# Mutations in a minibinder against a putative pterin-4-alpha-carbinolamine dehydratase

The target is a small protein annotated as a putative pterin-4-alpha-carbinolamine dehydratase. Its binding site combines one face of a helix, the neighbouring beta strand and the loops at either end of that strand.

Target sequence: MAELLDDDEIESQLPDEWGRDGDEITKTYEFDDYLKGIEFVTKVGEVAEEEFHHPEIIVGYKTVEVRLTSHEEGGITEKDIRLADLFDDER

Starting minibinder: DLIEAVREFIEGVVMSFLNDEPGRAKQFPNGMLLIVLRDEDGTANVTVVALRKDVTREELEEVGEAARKALEENLKKHGLDLTVNVSTHPKSQ

In silico complex, binder last:
Amino acid sequence: MAELLDDDEIESQLPDEWGRDGDEITKTYEFDDYLKGIEFVTKVGEVAEEEFHHPEIIVGYKTVEVRLTSHEEGGITEKDIRLADLFDDER
Amino acid sequence: DLIEAVREFIEGVVMSFLNDEPGRAKQFPNGMLLIVLRDEDGTANVTVVALRKDVTREELEEVGEAARKALEENLKKHGLDLTVNVSTHPKSQ
């Protein structure tokens, strides 16, 4: 039921430091050590479970990259933007 | 289906290792989060986390074992000499 956002909507609605890569939006979070990154990944997982919308998560030694898209709609929707904001709140 | 999804995820993680990417995490529909991360001491660590209270210890152990087996098999297949460590974490414990 969510509708795809067009390019102008995405540009205007992306939260700070989030970027776009094709049909996905992404942000890389940096941490003091990898254990802090793991703690963040767990919080991201909890938010995603509550919202029933799940990111792709790439874990580095001191970084966590989160990528969001709406697979059923085939692109970026308001659900992706909302979840991006919620993940930023867990920082 | 869950076990097969875990195996597919682990295959992807090993391919990430071959591309010098140290880890990935994935949520599964049953309320589990798998975090796979290689460290600098030659260990590949699998952390299985329950995100919901109704995830049982038995389910965590099943997924952890499947992940361990898949990871060991794929590491050997691609000639990666890493020790596998698996830990499971219930939501209330």

Every structure and every verdict on binding here comes from computation, with no experimental measurement behind it.

In the starting model, the binder's first strand pairs with the target strand through backbone hydrogen bonds, from G23 to target V59 and from A25 to target I57. On the binder's second strand, L33, I35 and L37 cover a hydrophobic patch formed by target Y34, I38, V41 and V59. Binder R24, R52 and K91 form salt bridges with target E56, E49 and E46, respectively. All mutations are in the binder, and each round is built on and compared with the best design so far.

## Round 1: A25L, G31R and I35L

Combining A25L, G31R and I35L gives a design far inferior to the start by the score, and none is kept. Beforehand, A25 rests against target I57, I35 lies on target I38 and V41, and G31 on the second strand only grazes target E49. Afterwards, the binder has no reliable placement. Leucine may crowd the paired strands at position 25, but any of these mutations could be responsible.

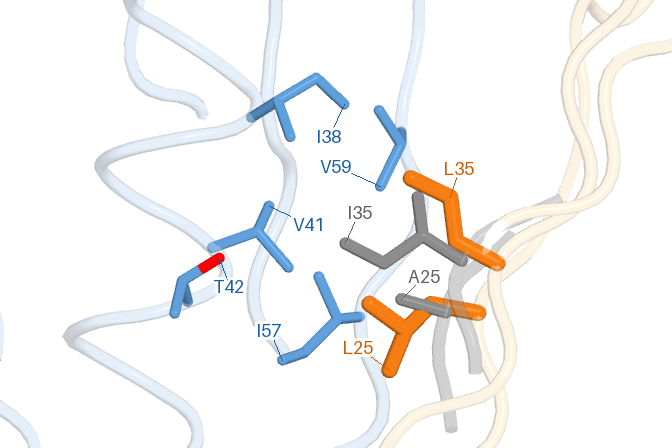
A25L and I35L near target I38, V41 and I57, with old side chains in gray, new ones in orange and target residues in blue. Dashes in these pictures mark polar contacts in a single prediction; the text goes by what most predictions agree on, which may be fewer bonds.

## Round 2: I35S

On its own, I35S is far inferior by the score and is dropped. The isoleucine covers I38 and V41 on the target helix, whereas the serine variant yields no trustworthy model of the complex. A small polar side chain probably leaves that hydrophobic surface poorly covered and puts a hydroxyl where it has no good partner.

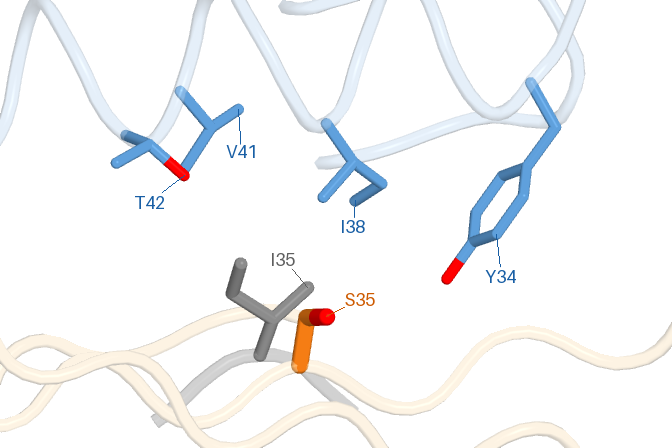
I35S beside target Y34, I38, V41 and T42.

## Round 3: Q27R

The score rates Q27R inferior, so glutamine stays. From the first strand, Q27 fits against target G45 and H54 and hydrogen bonds to the backbone of that glycine. With arginine, the binder's position is uncertain. Because glycine has no side chain, a partner can approach the helix closely here, and a long, charged residue may be awkward at such close range.

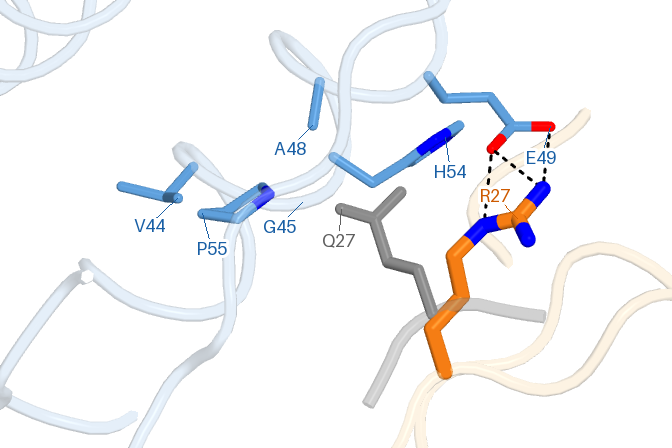
Q27R with target G45, A48, E49 and H54.

## Round 4: P22Y and D39V

P22Y and D39V together are inferior by a wide margin in the score, and both are discarded. P22, in the loop before the first strand, touches target G60, while D39 on the second strand has no lasting contact with the target. The mutant complex is too uncertain to show new contacts. Losing proline's rigidity could matter, as could an effect of D39V on the binder's own structure.

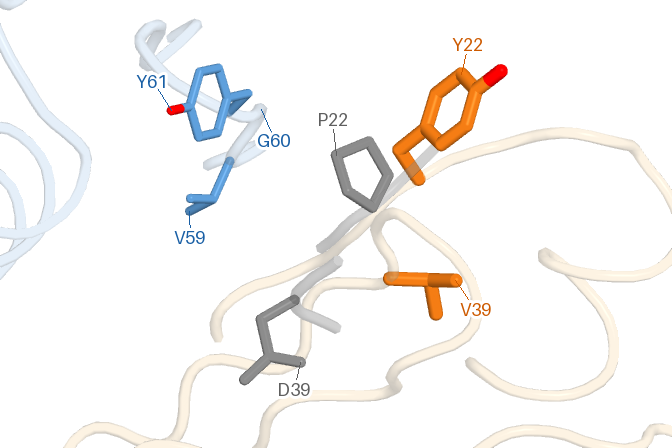
P22Y and D39V, shown with target V59, G60 and Y61.

## Round 5: R24Q

With R24Q, the design is inferior by the score and is set aside. R24 reaches from the first strand to form a salt bridge with target E56, and the glutamine variant cannot be placed with confidence. Glutamine can still make hydrogen bonds, but it is shorter and neutral, which suggests that polarity alone does not replace the charge pair.

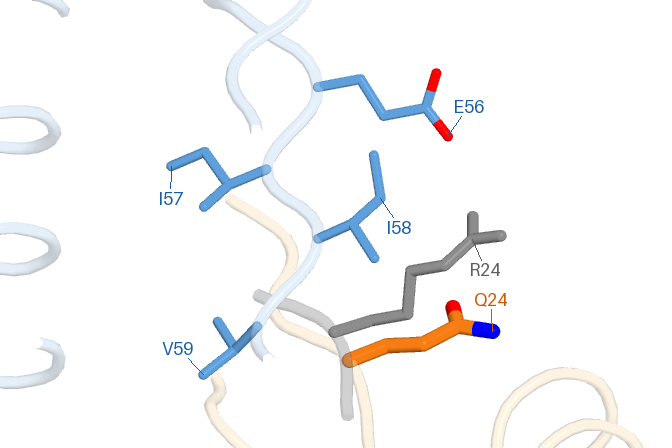
R24Q opposite target E56, I57, I58 and V59.

## Round 6: R24I

R24I is also inferior by the score, leaving the starting design in place. The side chain that pairs with target E56 is again removed, and no dependable arrangement emerges. Isoleucine generally suits beta strands, yet it does not make up for the loss. With both a polar and a hydrophobic substitute falling short, arginine's charge or reach is the likely asset.

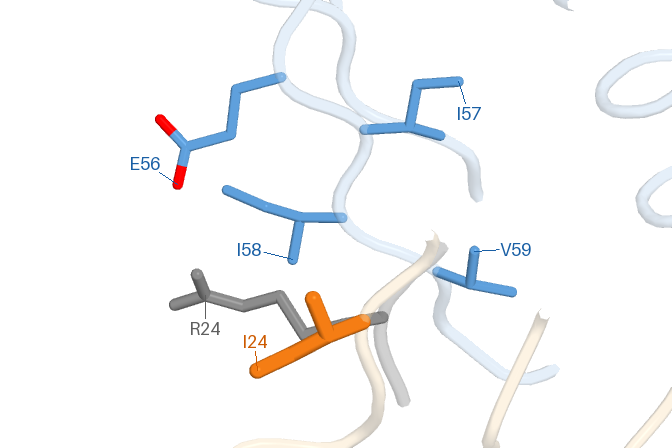
R24I alongside the target strand from E56 to V59.

## Round 7: A25H, L37Y and D39S

By the score, the set of A25H, L37Y and D39S is far inferior, and it goes no further. In the parent, A25 sits against target I57, L37 contacts target Y34 and V59, and D39 has no steady target partner. The prediction for the mutant is too doubtful to interpret. As in round 1, position 25 grows larger, which makes crowding plausible, though the tyrosine or the loss of aspartate may contribute.

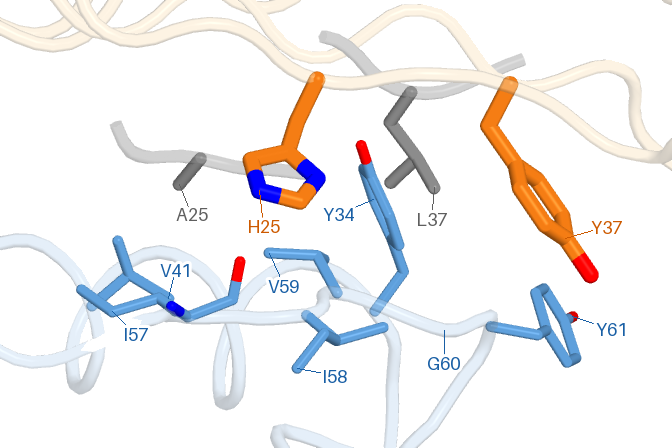
L37Y and A25H among target Y34, V41, I57 and V59.

## Round 8: P22W

P22W is about level by the score, and proline is retained. Where proline touches target G60, tryptophan reaches both G60 and Y61, so added contact does not automatically improve a design. This tolerance of a large aromatic ring casts some suspicion on D39V in round 4, although tyrosine and tryptophan need not behave alike.

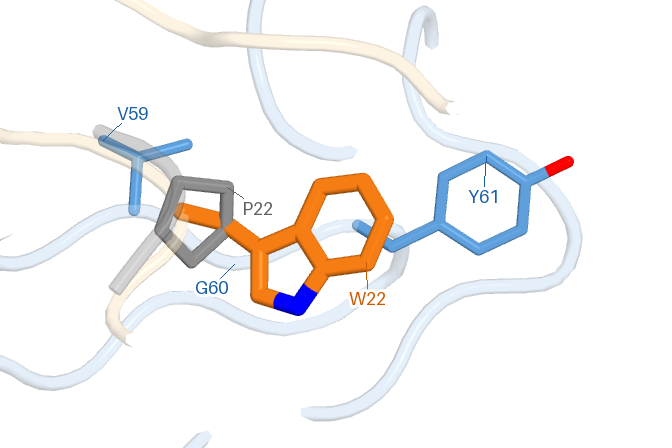
P22W next to target V59, G60 and Y61.

## Round 9: L37F and A70L

The pair L37F and A70L is superior by the score and becomes the best design so far. F37 keeps leucine's contacts with target Y34 and V59 and extends to target I38. Elsewhere, binder P22 picks up target I58. Position 70, in the binder's second helix, has no consistent target contact before or after. Fuller coverage of the hydrophobic patch by the phenyl ring is a reasonable explanation, but A70L could also help through the binder's fold.

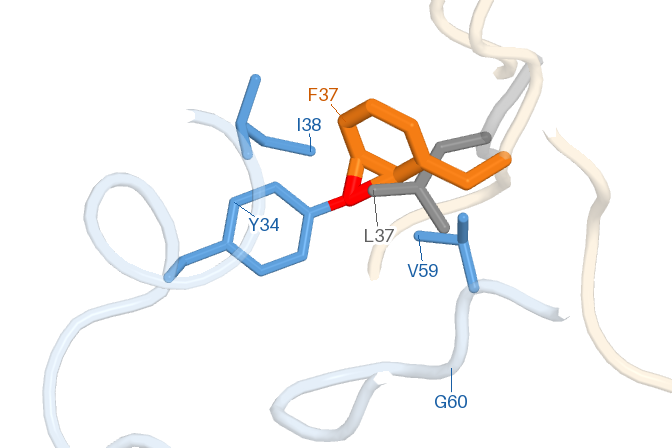
L37F with target Y34, I38, V59 and G60.

## Round 10: A25F

A25F proves far inferior by the score, and alanine remains. A25 lies against target I57 while their backbones hydrogen bond, and with phenylalanine no credible complex is predicted. Here the position is tested alone. The likely reading is that the paired strands leave room for little more than a methyl group, which also fits the rounds containing A25L and A25H.

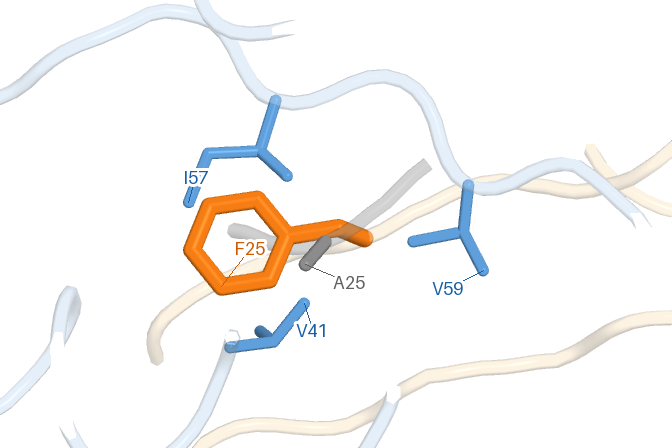
A25F near target V41, I57 and V59.

## Round 11: R24K, L51I and R52Y

Introducing R24K, L51I and R52Y makes the design far inferior by the score, so none carries forward. In the best design so far, R24 pairs with target E56 and touches target I58. In a binder loop, L51 lies on target G45 and E46, and R52 pairs with target E49. How the mutant would sit is unresolved. Tyrosine cannot preserve a salt bridge, lysine shortens the reach and isoleucine branches closer to the backbone, but their separate costs are unknown.

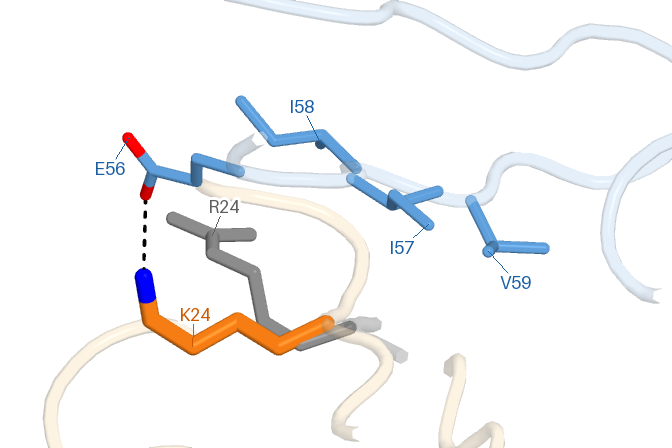
R24K across from target E56 and I58.

## Round 12: Q27I

The score finds Q27I superior, and the mutation is adopted. Glutamine at this stage hydrogen bonds to target E49 and to the backbone of target G45. Isoleucine gives up those bonds but still packs against target G45 and H54. Binder P22 moves its contact from target I58 to G60, and F37 also reaches target G60. A compact, strand-favoring hydrophobic residue may fit better than glutamine or arginine, whose polar groups must shed water to enter an interface.

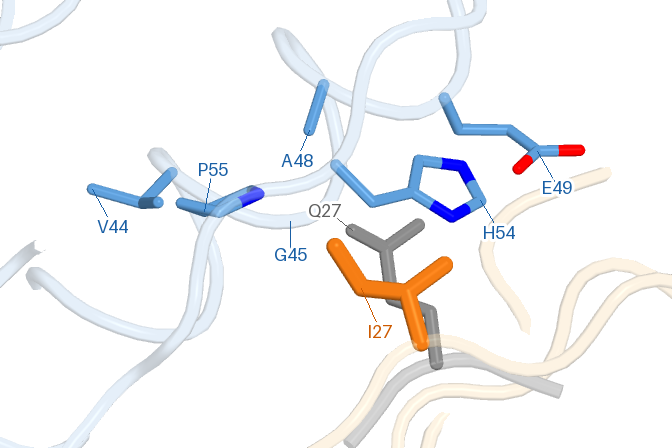
Q27I beside target G45, E49, H54 and P55.

## Round 13: L51K

L51K is far inferior by the score and is rejected. Leucine lies across target G45, E46 and E49, while the lysine variant has no convincing bound position. Nearby glutamates might seem to invite a positive charge, but binder K91 and R52 already serve as their partners. Position 51 probably contributes nonpolar packing against the helix, which a flexible, charged lysine supplies poorly.

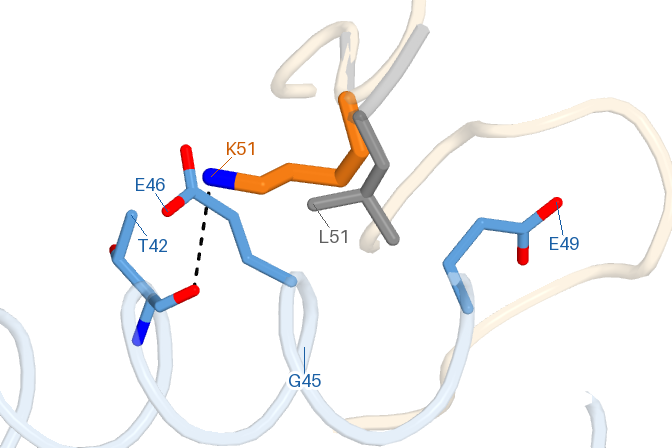
L51K with target T42, G45, E46 and E49.

## Round 14: N45D

N45D comes out superior by the score and joins the best design so far. Binder position 45 lies on the third strand, and neither asparagine nor aspartate makes a persistent contact with the target. The contacts do not explain this gain.

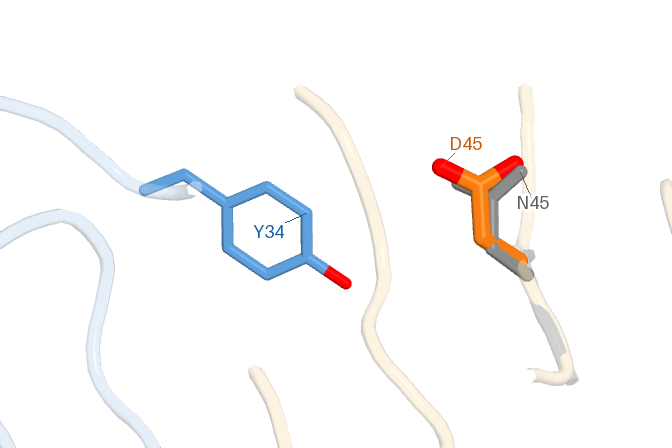
N45D, shown with target Y34.

## Round 15: E11A, I27T and L70I

Taken together, E11A, I27T and L70I are inferior by the score and are not retained. Binder positions 11 and 70, both helical, lack steady target contacts in either design. T27 still touches target G45, but exchanges isoleucine's packing against target H54 for a hydrogen bond. The result agrees with a preference for nonpolar packing at position 27, though the helix mutations may share the blame.

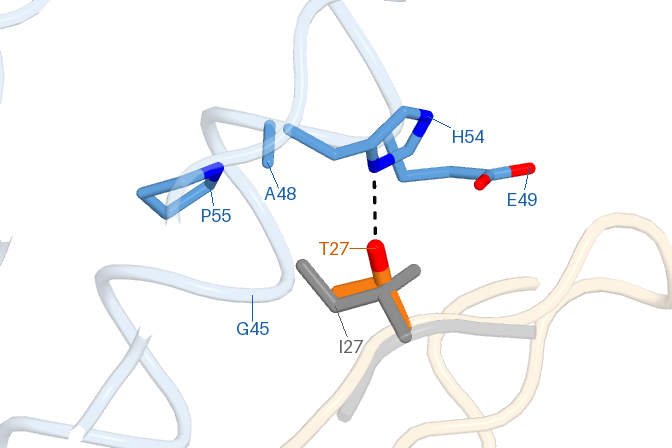
I27T near target G45, A48 and H54.

## Round 16: A5S, G12K and L75A

The design carrying A5S, G12K and L75A is superior by the score, and all three are kept. G12 in the first helix has no regular target contact, whereas K12 forms a salt bridge with target E56. Binder I27 also gains a backbone hydrogen bond to target H54 and packing against target P55. Helical positions 5 and 75 of the binder make no steady target contact before or after. The new charge pair is the most direct explanation, but G12K is not tested alone.

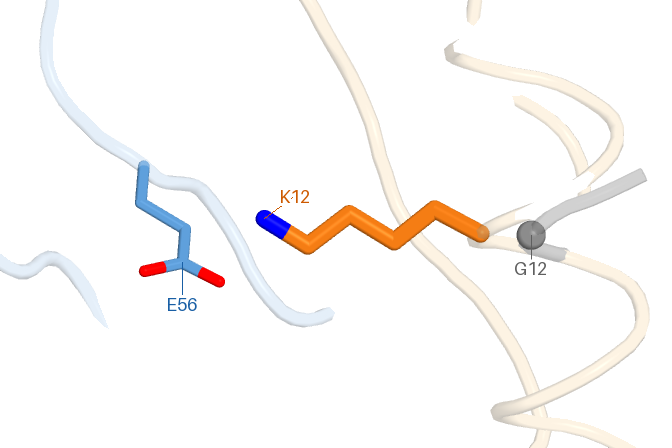
G12K and target E56.

## The resulting design

The best design overall carries A5S, G12K, Q27I, L37F, N45D, A70L and L75A. It is far superior to the start by the score, and its interface is predicted with confidence.

Final sequence: DLIESVREFIEKVVMSFLNDEPGRAKIFPNGMLLIVFRDEDGTADVTVVALRKDVTREELEEVGEAARKLLEENAKKHGLDLTVNVSTHPKSQ

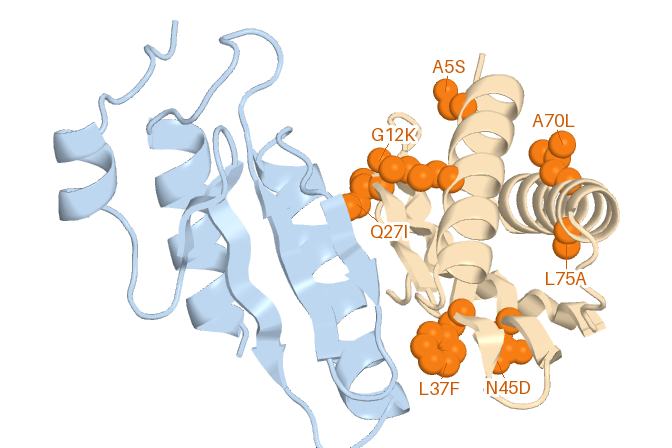
The whole final complex, with the target in pale blue, the binder in pale orange and side chains that differ from the start as orange spheres.

## What this target wants from a binder

The predictions favor a binder strand paired closely with target I57 and V59, through A25 and G23. Position 25 should stay small, since every design with a larger residue there fares far worse. At position 27, facing target G45, H54 and P55, isoleucine is preferred to glutamine and arginine, and possibly to threonine.

Next to that pairing, the models favor hydrophobic cover. Binder L33 lies on target V41 and T42, I35 on target I38 and V41, and F37 on target Y34, V59, G60 and Y61, although the phenylalanine is only assessed together with A70L. Binder L51 covers the target helix around G45. Serine at 35 and lysine at 51 are both changes to avoid. Binder P22 and E40 meet the target loop around Y61, where enlarging P22 to tryptophan brings no clear benefit.

Around this core, the predictions favor positive side chains placed to meet particular glutamates: R24 and K12 for target E56, R52 for target E49 and K91 for target E46. They disfavor neutralizing position 24 and adding positive charge at the packing positions 27 and 51, even with acidic target residues close by.